Q: How can a small helical binder grip a site that mixes greasy side chains, exposed loop backbone and charges of both signs?

A: It has to cover the nonpolar patches while giving partners to the polar groups it shields from water. Here the target is a DUF1934 domain-containing protein from Pseudomonas, and the site spans strands and loops. All the structures and binding effects we discuss are computed, not measured.

Q: The target sequence is: MRAHEACDGLKDKKTFIATKNGSPLFETDLITVDNQSTYIIIEGSYRLGFREGQSIRLVIDRSTPDGEQTFVPNQRLREVFYLSMAGKHYAKAGTFNSTLDNINLKYRLNFKLTFNTHAEDIEVDLVIP

The starting minibinder, 79 residues long, is: MEKLSPEKLRALRKLMSKLKPERRKLADEEYLKKLPAEKVIEFIKVLFDVDDEEAREMYKEEPEFVISSIALAMRRAAQ

Computed backbone of the complex, before any changes:
């Protein structure tokens, strides 16, 4: 991977792009980052305060190695849930790729995870520059 | 894109100040589920800009959605 491409994503504003089964789900820059000592909690929200509101929340251990890994609940990327009027749905399986700069508090994550309600995948690409 | 307005953030922070300080930092769905319904209704009215009757209906019909939305909004307001 070229260093140039990796740096471009980290220099931009916060981004959070979600798709469901290949179609747009939501995209937002309304992102909350909670930098705890052991893990990072990131939440992206769309139309918060409306019945059409949606959000995705993830918890990831700061010790997670960079690169692609299998998602296993309660490990590394510990949990991901999707919230809508249909309820709260936790991810059960899939993969993720993360780069965690714990010194500068800059993060890149993308994941493709299967949730329990609608057969296939929610994919998220997020950058905390 | 629709942000929480400065007025709504102030109103949320005001409601949060009535909670014990250690619990505000948790912004925890489990804590919110244990509050008296009347307290949760106040948060719903502020967050969703709805009256008392509609807030009660929302809490009855979709409690998990409203509780988690409030928790998220509280975390935003605490930033």
């Amino acid at each position: 991977m070229r260093a140039h491409e990796a740096c471009d994503g980290l220099k931009d504003k916060k981004t959070f792009i979600a798709t469901k089964n290949g179609s747009p789900l939501f995209e937002t820059d309304l992102i909350t980052v909670d930098n705890q000592s052991t893990y990072i909690i990131i939440e992206g929200s769309y139309r918060l305060g409306f019945r059409e509101g949606q959000s995705i929340r993830l918890v990831i251990d700061r010790s997670t190695p960079d690169g692609e890994q299998t998602f296993v609940p309660n490990q590394r990327l510990r949990e991901v849930f999707y919230l809508s009027m249909a309820g709260k749905h936790y991810a059960k399986a899939g993969t993720f790729n993360s780069t965690l700069d714990n010194i500068n508090l800059k993060y890149r994550l993308n994941f493709k995870l299967t949730f329990n309600t609608h057969a296939e995948d929610i994919e998220v690409d997020l950058v905390i520059p | 894109m629709e942000k929480l307005s400065p007025e709504k953030l102030r109103a949320l922070r005001k409601l949060m100040s009535k909670l014990k300080p250690e619990r505000r930092k948790l912004a925890d769905e489990e804590y919110l589920k244990k509050l008296p319904a009347e307290k949760v209704i106040e948060f719903i009215k502020v967050l969703f800009d709805v009256d008392d009757e509609e807030a009660r209906e929302m809490y009855k019909e979709e409690p998990e959605f409203v509780i988690s939305s409030i928790a998220l909004a509280m975390r935003r307001a605490a930033q």

Where do they meet?

A: The binder's N-terminal loop and its fourth and fifth helices lie along the target's R47 to R51 loop, while its sixth helix reaches target E43, L83 and M85. This design is the first baseline. Mutations always refer to the binder, and each variant is made from the current baseline and compared with it.

Q: What do E29D and E62Y do?

A: Binder E29 grazes target F81 and K88, and E62 rests on target M85. The modelled interaction gets much stronger, and both mutations enter the baseline. Binder D29 forms a salt bridge with target K88, Y62 stays on M85, and binder E64 gains a hydrogen bond to K88's backbone. An aromatic ring plausibly suits methionine better than a carboxylate does, but either mutation could be responsible.

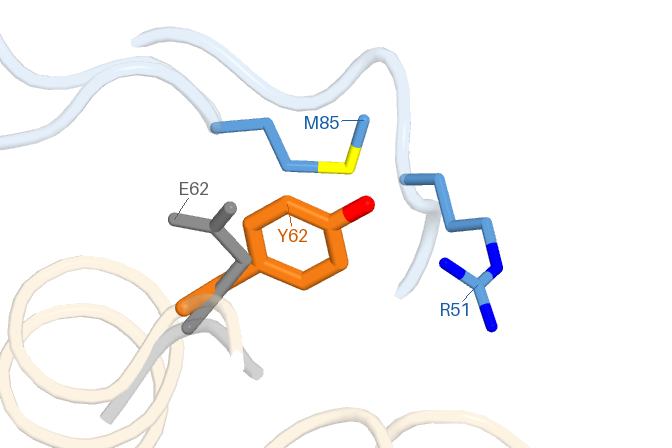
E62Y is shown near target R51 and M85, with the old side chain gray, the new one orange and target residues blue. Here and below, any dashes link polar atoms that lie close in one sampled model; the discussion ignores those that don't recur across predictions.

Q: What about F48Y with L72D?

A: Binder F48 lies against target G49 and F50, and L72 against target E43 and L48. The modelled interaction is essentially unchanged, so the baseline stays. Y48 keeps the ring's contacts. D72 hydrogen-bonds to target S45 but brings negative charge near E43, effects that may cancel.

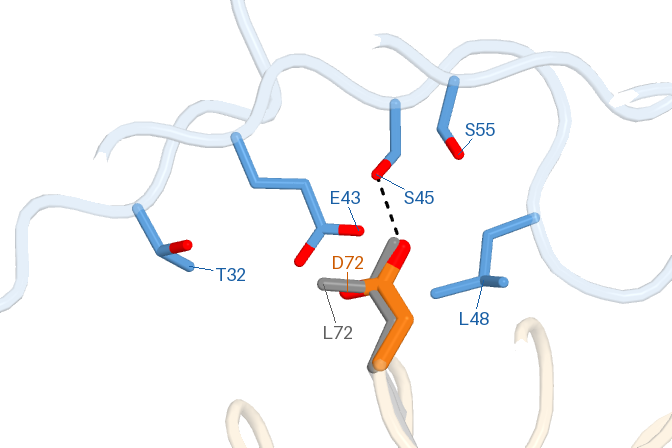
L72D is shown with target E43, S45 and L48.

Q: And A11V, Y62N and S69A?

A: Binder A11 has no lasting contact, Y62 covers target M85, and S69 brushes target L48 and L83. Together they weaken the modelled interaction. Only position 62 changes its contacts, adding a hydrogen bond to M85's backbone, which may not repay the loss of the ring.

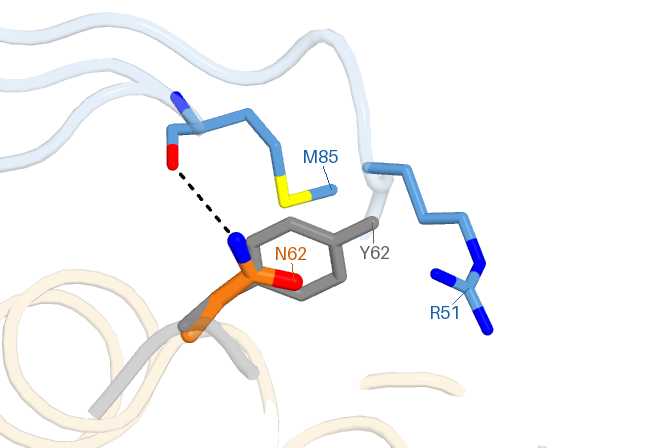
Y62N is shown with target R51 and M85.

Q: Suppose F48L, M58E and F65M come together?

A: Binder F48 meets target G49 and F50, M58 leans on target R51, and F65 nestles among target R51, G53 and L83 to M85. The modelled interaction becomes far weaker. No reliable binding arrangement emerges, so new contacts cannot be read. Removing both rings may take away too much shape complementarity.

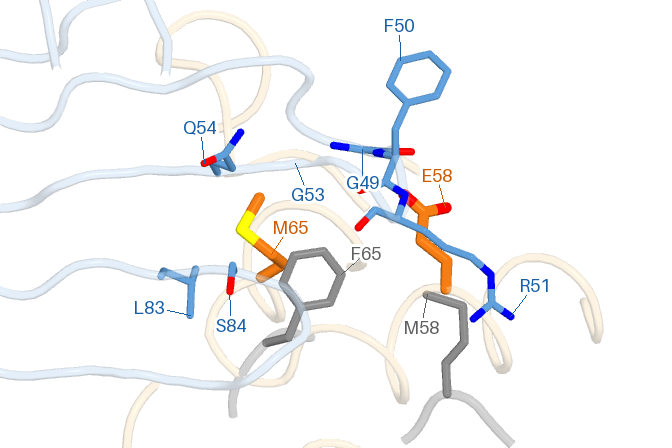
F65M and M58E, laid onto the earlier design's pose, are shown near target R51, G53 and L83.

Q: How about F48Y, Y62N, S69A and A71S?

A: Binder F48 touches target G49 and F50, Y62 touches M85, S69 skims L48 and L83, and A71 has no steady partner. The result is a much weaker modelled interaction. Y48 holds its contacts, but N62 trades packing against target M85 for a backbone hydrogen bond, and binder E64 loses its bond to target K88. Poorer coverage there is a possible cause.

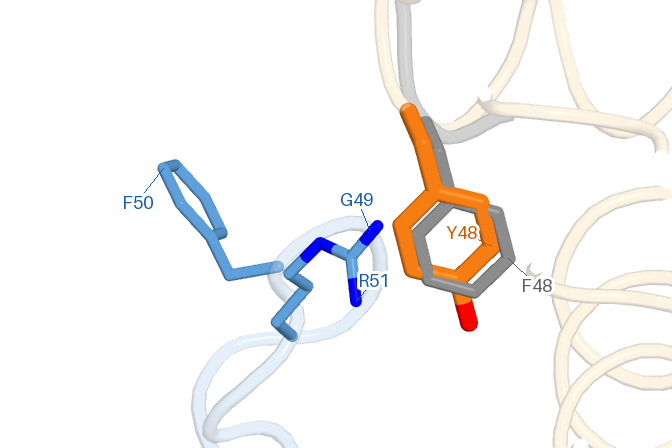
F48Y is shown with target G49, F50 and R51.

Q: What follows from M1R, K3Q, F65T and L72Y?

A: In the baseline, binder M1 touches target T28, K3 touches L30, F65 sits between R51 and L83 to M85, and L72 meets E43 and L48. The modelled interaction weakens sharply. Q3, T65 and Y72 all hydrogen-bond to target backbone, but R1 finds no partner and T65 no longer reaches target R51 or G53. The added bonds apparently cannot replace the lost fit.

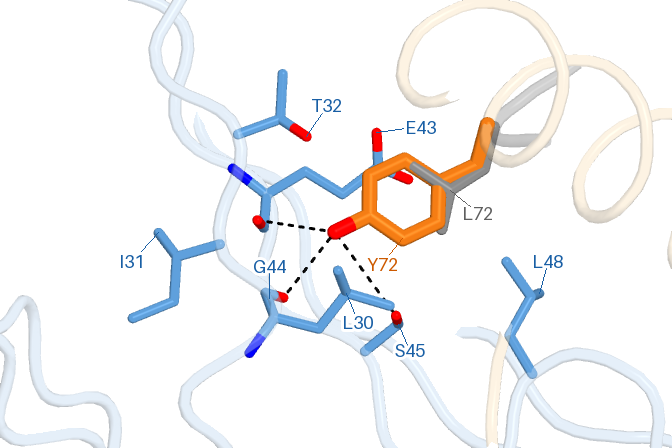
L72Y is shown with target L30, E43, S45 and L48.

Q: What of M1F, E2Q, F48Y and F65Y?

A: Binder M1 contacts target T28, E2 pairs with R47 and touches F50, F48 covers G49 and F50, and F65 spans R51 to M85's loop. This gives a weaker modelled interaction. F1 only grazes target F50, Q2 loses the salt bridge, and Y48 changes little. Y65 hydrogen-bonds to the backbone of target F50, R51 and G53 but loses packing on that side, perhaps because its hydroxyl displaces the ring.

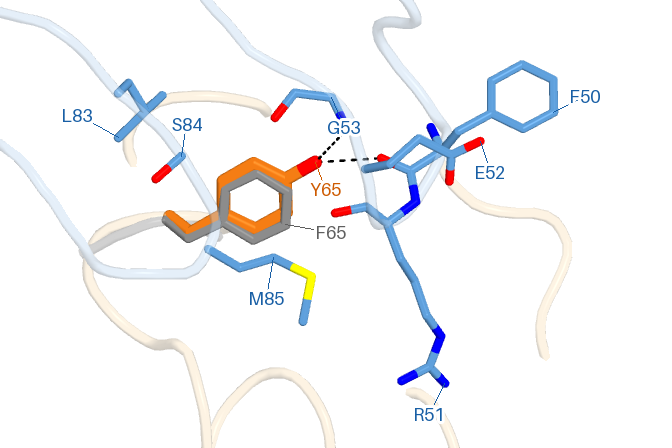
F65Y is shown with target F50, R51, G53 and M85.

Q: And D29N with A73L?

A: Binder D29 pairs with target K88, while A73 just reaches target L48. In the model, the interaction gets far weaker. Neutral N29 cannot keep the salt bridge, and L73 meets target L48 while binder L4 loses it. Lost charge and crowding are both plausible causes.

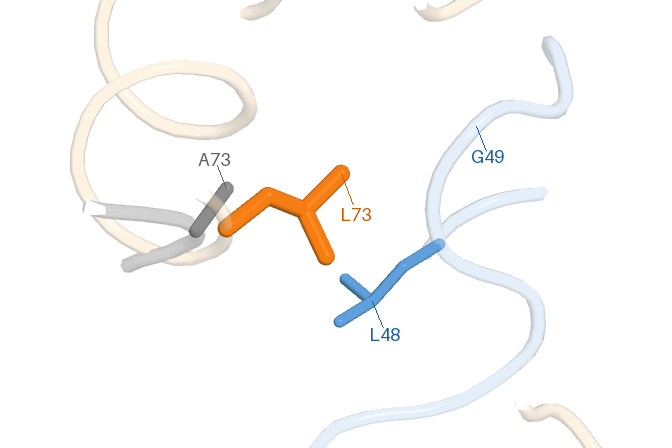
A73L is shown with target L48 and G49.

Q: What happens with F48T, L72T and A73V?

A: Binder F48 adjoins target G49 and F50, L72 meets E43 and L48, and A73 skims L48. The modelled interaction suffers a large loss of strength. T72 hydrogen-bonds to target E43 and V73 reaches L48, but T48 gives up F50. Binder L4, L47 and M58 also lose contacts, suggesting a looser hold along that target loop.

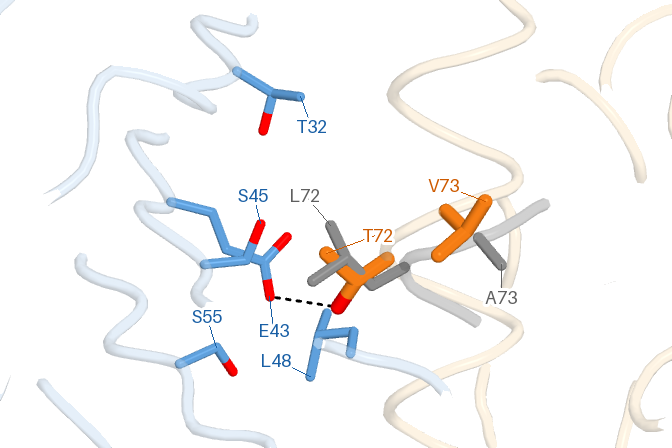
L72T and A73V are shown with target E43, S45 and L48.

Q: How do L4A, E57W and L72R fare?

A: Binder L4 and L72 both touch target L48, L72 also touches E43, and binder E57 grazes target R51. The modelled interaction ends up much weaker. R72 forms a salt bridge with target E43, but neither A4 nor W57 holds any contact. Uncovering part of target L48 may outweigh the new charge pair.

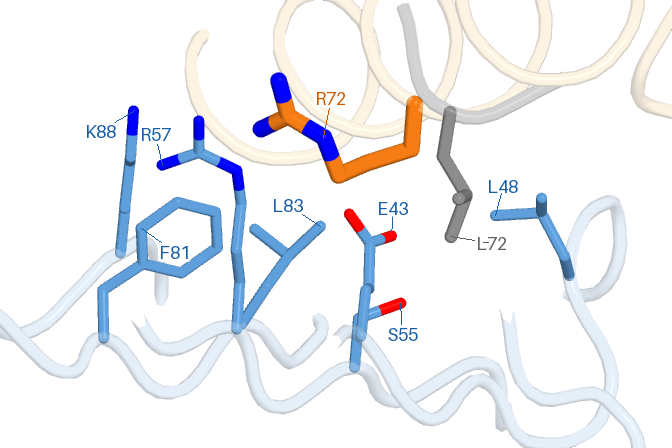
L72R is shown with target E43, L48, R57 and F81.

Q: What about E2N, A11G, L72Q and R76V?

A: Binder E2 pairs with target R47 and touches F50, A11 has no steady partner, L72 meets E43 and L48, and R76 skims the area around L30. The modelled interaction strengthens, and all four join the baseline. Q72 keeps leucine's contacts and hydrogen-bonds to target S45 and S55, while V76 settles against target L30. N2 and the unchanged binder K8 bond to the backbone of target R47 and G49, respectively. A neutral amide seems well suited to serines beside an acid, though no mutation is isolated.

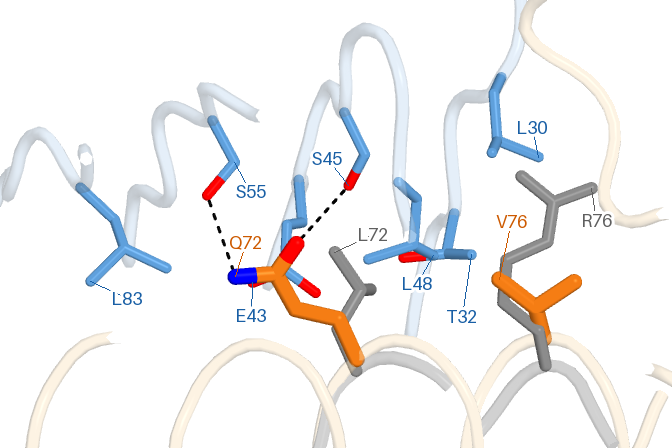
L72Q and R76V are shown with target L30, E43, S45 and S55.

Q: And Y62E, Q72L and V76R, which restore starting residues?

A: Binder Y62 covers target M85, Q72 bonds to S45 and S55, and V76 touches L30. A far weaker modelled interaction results. E62 still meets target M85, but L72 cannot bond to the serines, R76 only grazes L30, and binder E64 loses target K88. This supports the three baseline residues as a group.

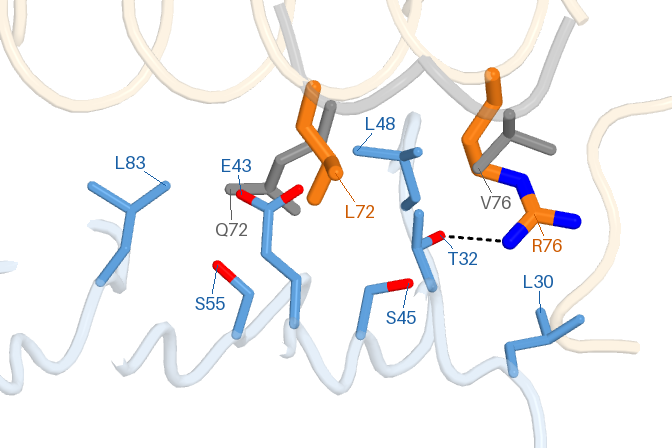
Q72L and V76R are shown with target L30, S45, L48 and S55.

Q: What does F48N with F65V do?

A: Binder F48 lies on target G49 and F50, and F65 among R51, G53 and L83 to M85. The modelled interaction gets weaker. N48 bonds to target F50's backbone, V65 shifts to F50, M85 and G87, and binder M58 and Y62 lose their contacts. Smaller side chains probably seat these loops less well.

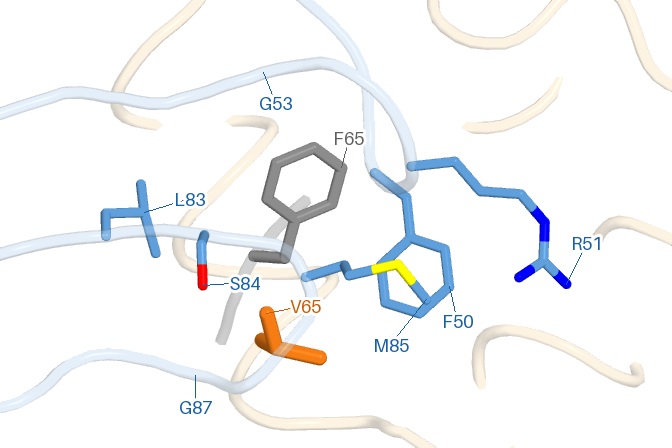
F65V is shown with target F50, M85 and G87.

Q: How about Y62N, S69V and R75I?

A: Binder Y62 rests on target M85, S69 brushes L48 and L83, and R75 pairs with E43 while close to the like-charged R57. These leave the modelled interaction weaker. N62 swaps packing for a bond to target M85's backbone, V69 remains peripheral, and I75 moves to target T32. Losing the ring or the salt bridge could explain it.

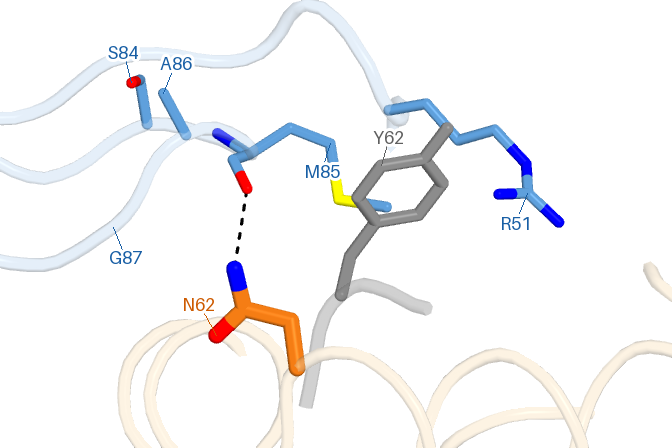
Y62N is shown with target S84, M85 and G87.

Q: And K8T, L47F, E54Q and A73D?

A: Binder K8 bonds to target G49's backbone, L47 touches G49, E54 pairs with R51, and A73 skims L48. The modelled interaction weakens greatly. F47 adds contact with target L48, but the K8 bond, the E54 salt bridge and binder L4's contact disappear. D73 also puts charge near a greasy side chain, which may add to the cost.

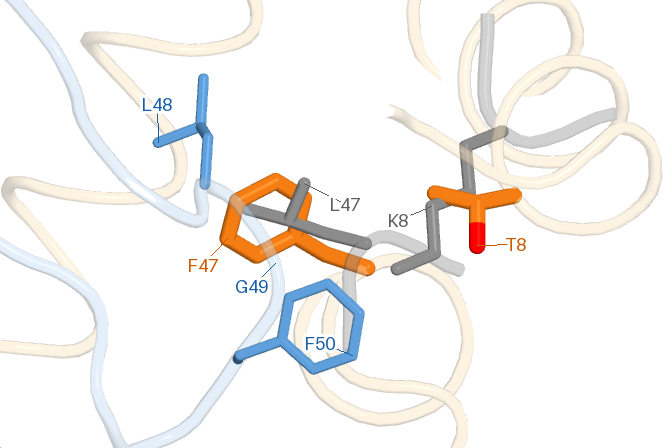
L47F and K8T are shown with target L48, G49 and F50.

Q: What comes of L47Q with F65H?

A: Binder L47 touches target G49, and F65 contacts R51, G53 and L83 to M85. Here the modelled interaction is weaker. Q47 and H65 bond to the backbone of target L48 and R51, respectively, but H65 loses G53 and L83. Hydrogen bonds again seem a poor exchange for nonpolar packing.

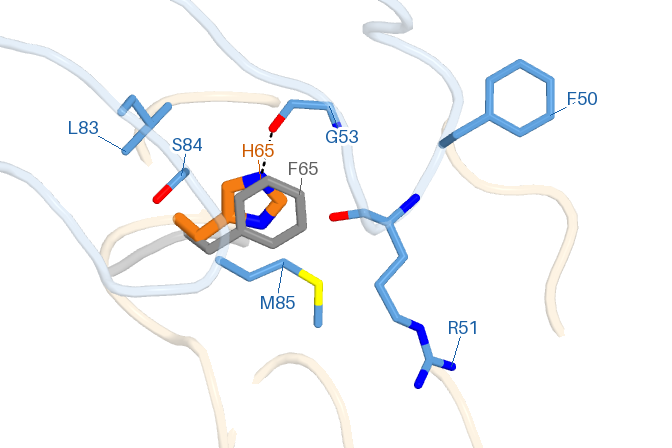
F65H is shown with target R51, G53, L83 and M85.

Q: What about K3R, P21L and L32V?

A: None of these binder residues has a lasting target contact in the baseline. The modelled interaction gets stronger, and all three are carried forward. R3 only grazes target L30, and L21 and V32 remain out of contact. Binder D29 gains a salt bridge with target R57, and Q79 meets target T32. A subtle repositioning is possible, but the mutated residues' contacts do not explain the gain.

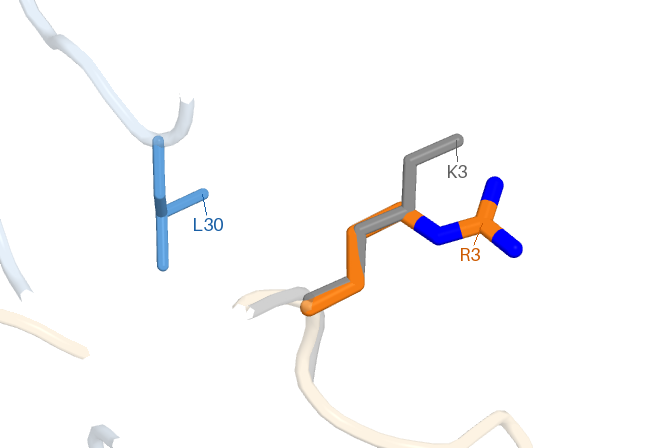
K3R is shown with target L30.

Q: And Y62Q, F65Y and S69Y?

A: Binder Y62 covers target M85, F65 spans R51, G53 and L83 to M85, and S69 brushes L48. The modelled interaction comes out far weaker. Y69 reaches target L48 and G49 and bonds to the loop's backbone, while binder L47 and F48 lose G49, suggesting crowding. Q62 scarcely reaches target M85, and Y65 loses R51 and G53.

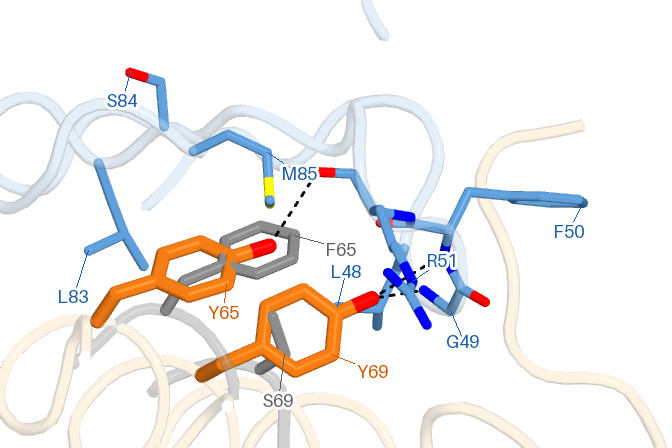
F65Y and S69Y are shown with target G49, F50, R51 and M85.

Q: What do K8Y and L47N do?

A: Binder K8 bonds to target G49's backbone, and L47 rests against the same glycine. They make the modelled interaction weaker. Y8 has no steady contact, N47 only skims target G49, and binder D29 loses target R57. New bonds from binder N2 and R3 to target L48's backbone apparently fail to compensate.

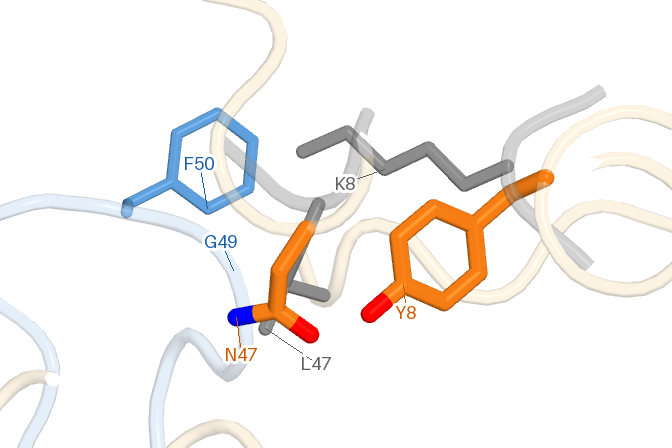
K8Y and L47N are shown with target G49 and F50.

Q: Which design is best overall?

A: The one carrying E2N, K3R, A11G, P21L, E29D, L32V, E62Y, L72Q and R76V, with a much stronger modelled interaction than the start and a confidently predicted interface.

Its sequence is: MNRLSPEKLRGLRKLMSKLKLERRKLADDEYVKKLPAEKVIEFIKVLFDVDDEEAREMYKEYPEFVISSIAQAMRVAAQ

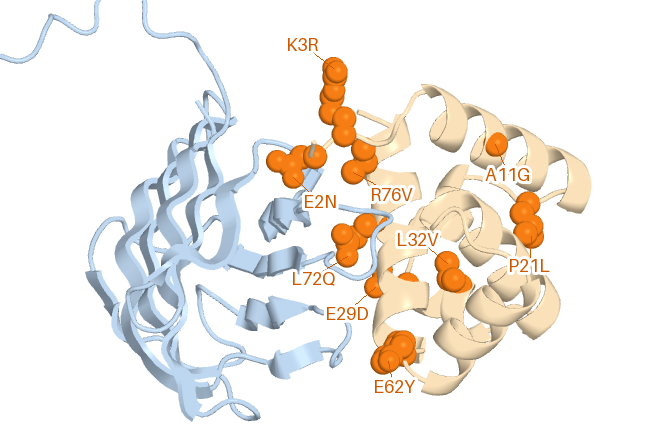
The final complex is shown with the target pale blue, the binder pale orange and side chains that differ from the start as orange spheres.

Q: What does this target want from a binder?

A: Since the mutations come in groups, single-position lessons are inferences. The predictions favor phenylalanine at binder position 65, between target R51 and L83 to M85, and aromatic rings at 48 and 62, against target F50 and M85. They favor nonpolar L4, L47, M58 and V76 over target L48, G49, R51 and L30, respectively.

Among polar binder residues, they favor Q72 for target S45 and S55, and N2 and K8 for the backbone of the target's R47 to G49 stretch. Favored charges are binder D29 near target R57 or K88, E54 near target R51, and R75 near target E43.

They disfavor bulk at binder positions 69 and 73, removing those salt bridges, and giving up snug nonpolar packing merely to add hydrogen bonds.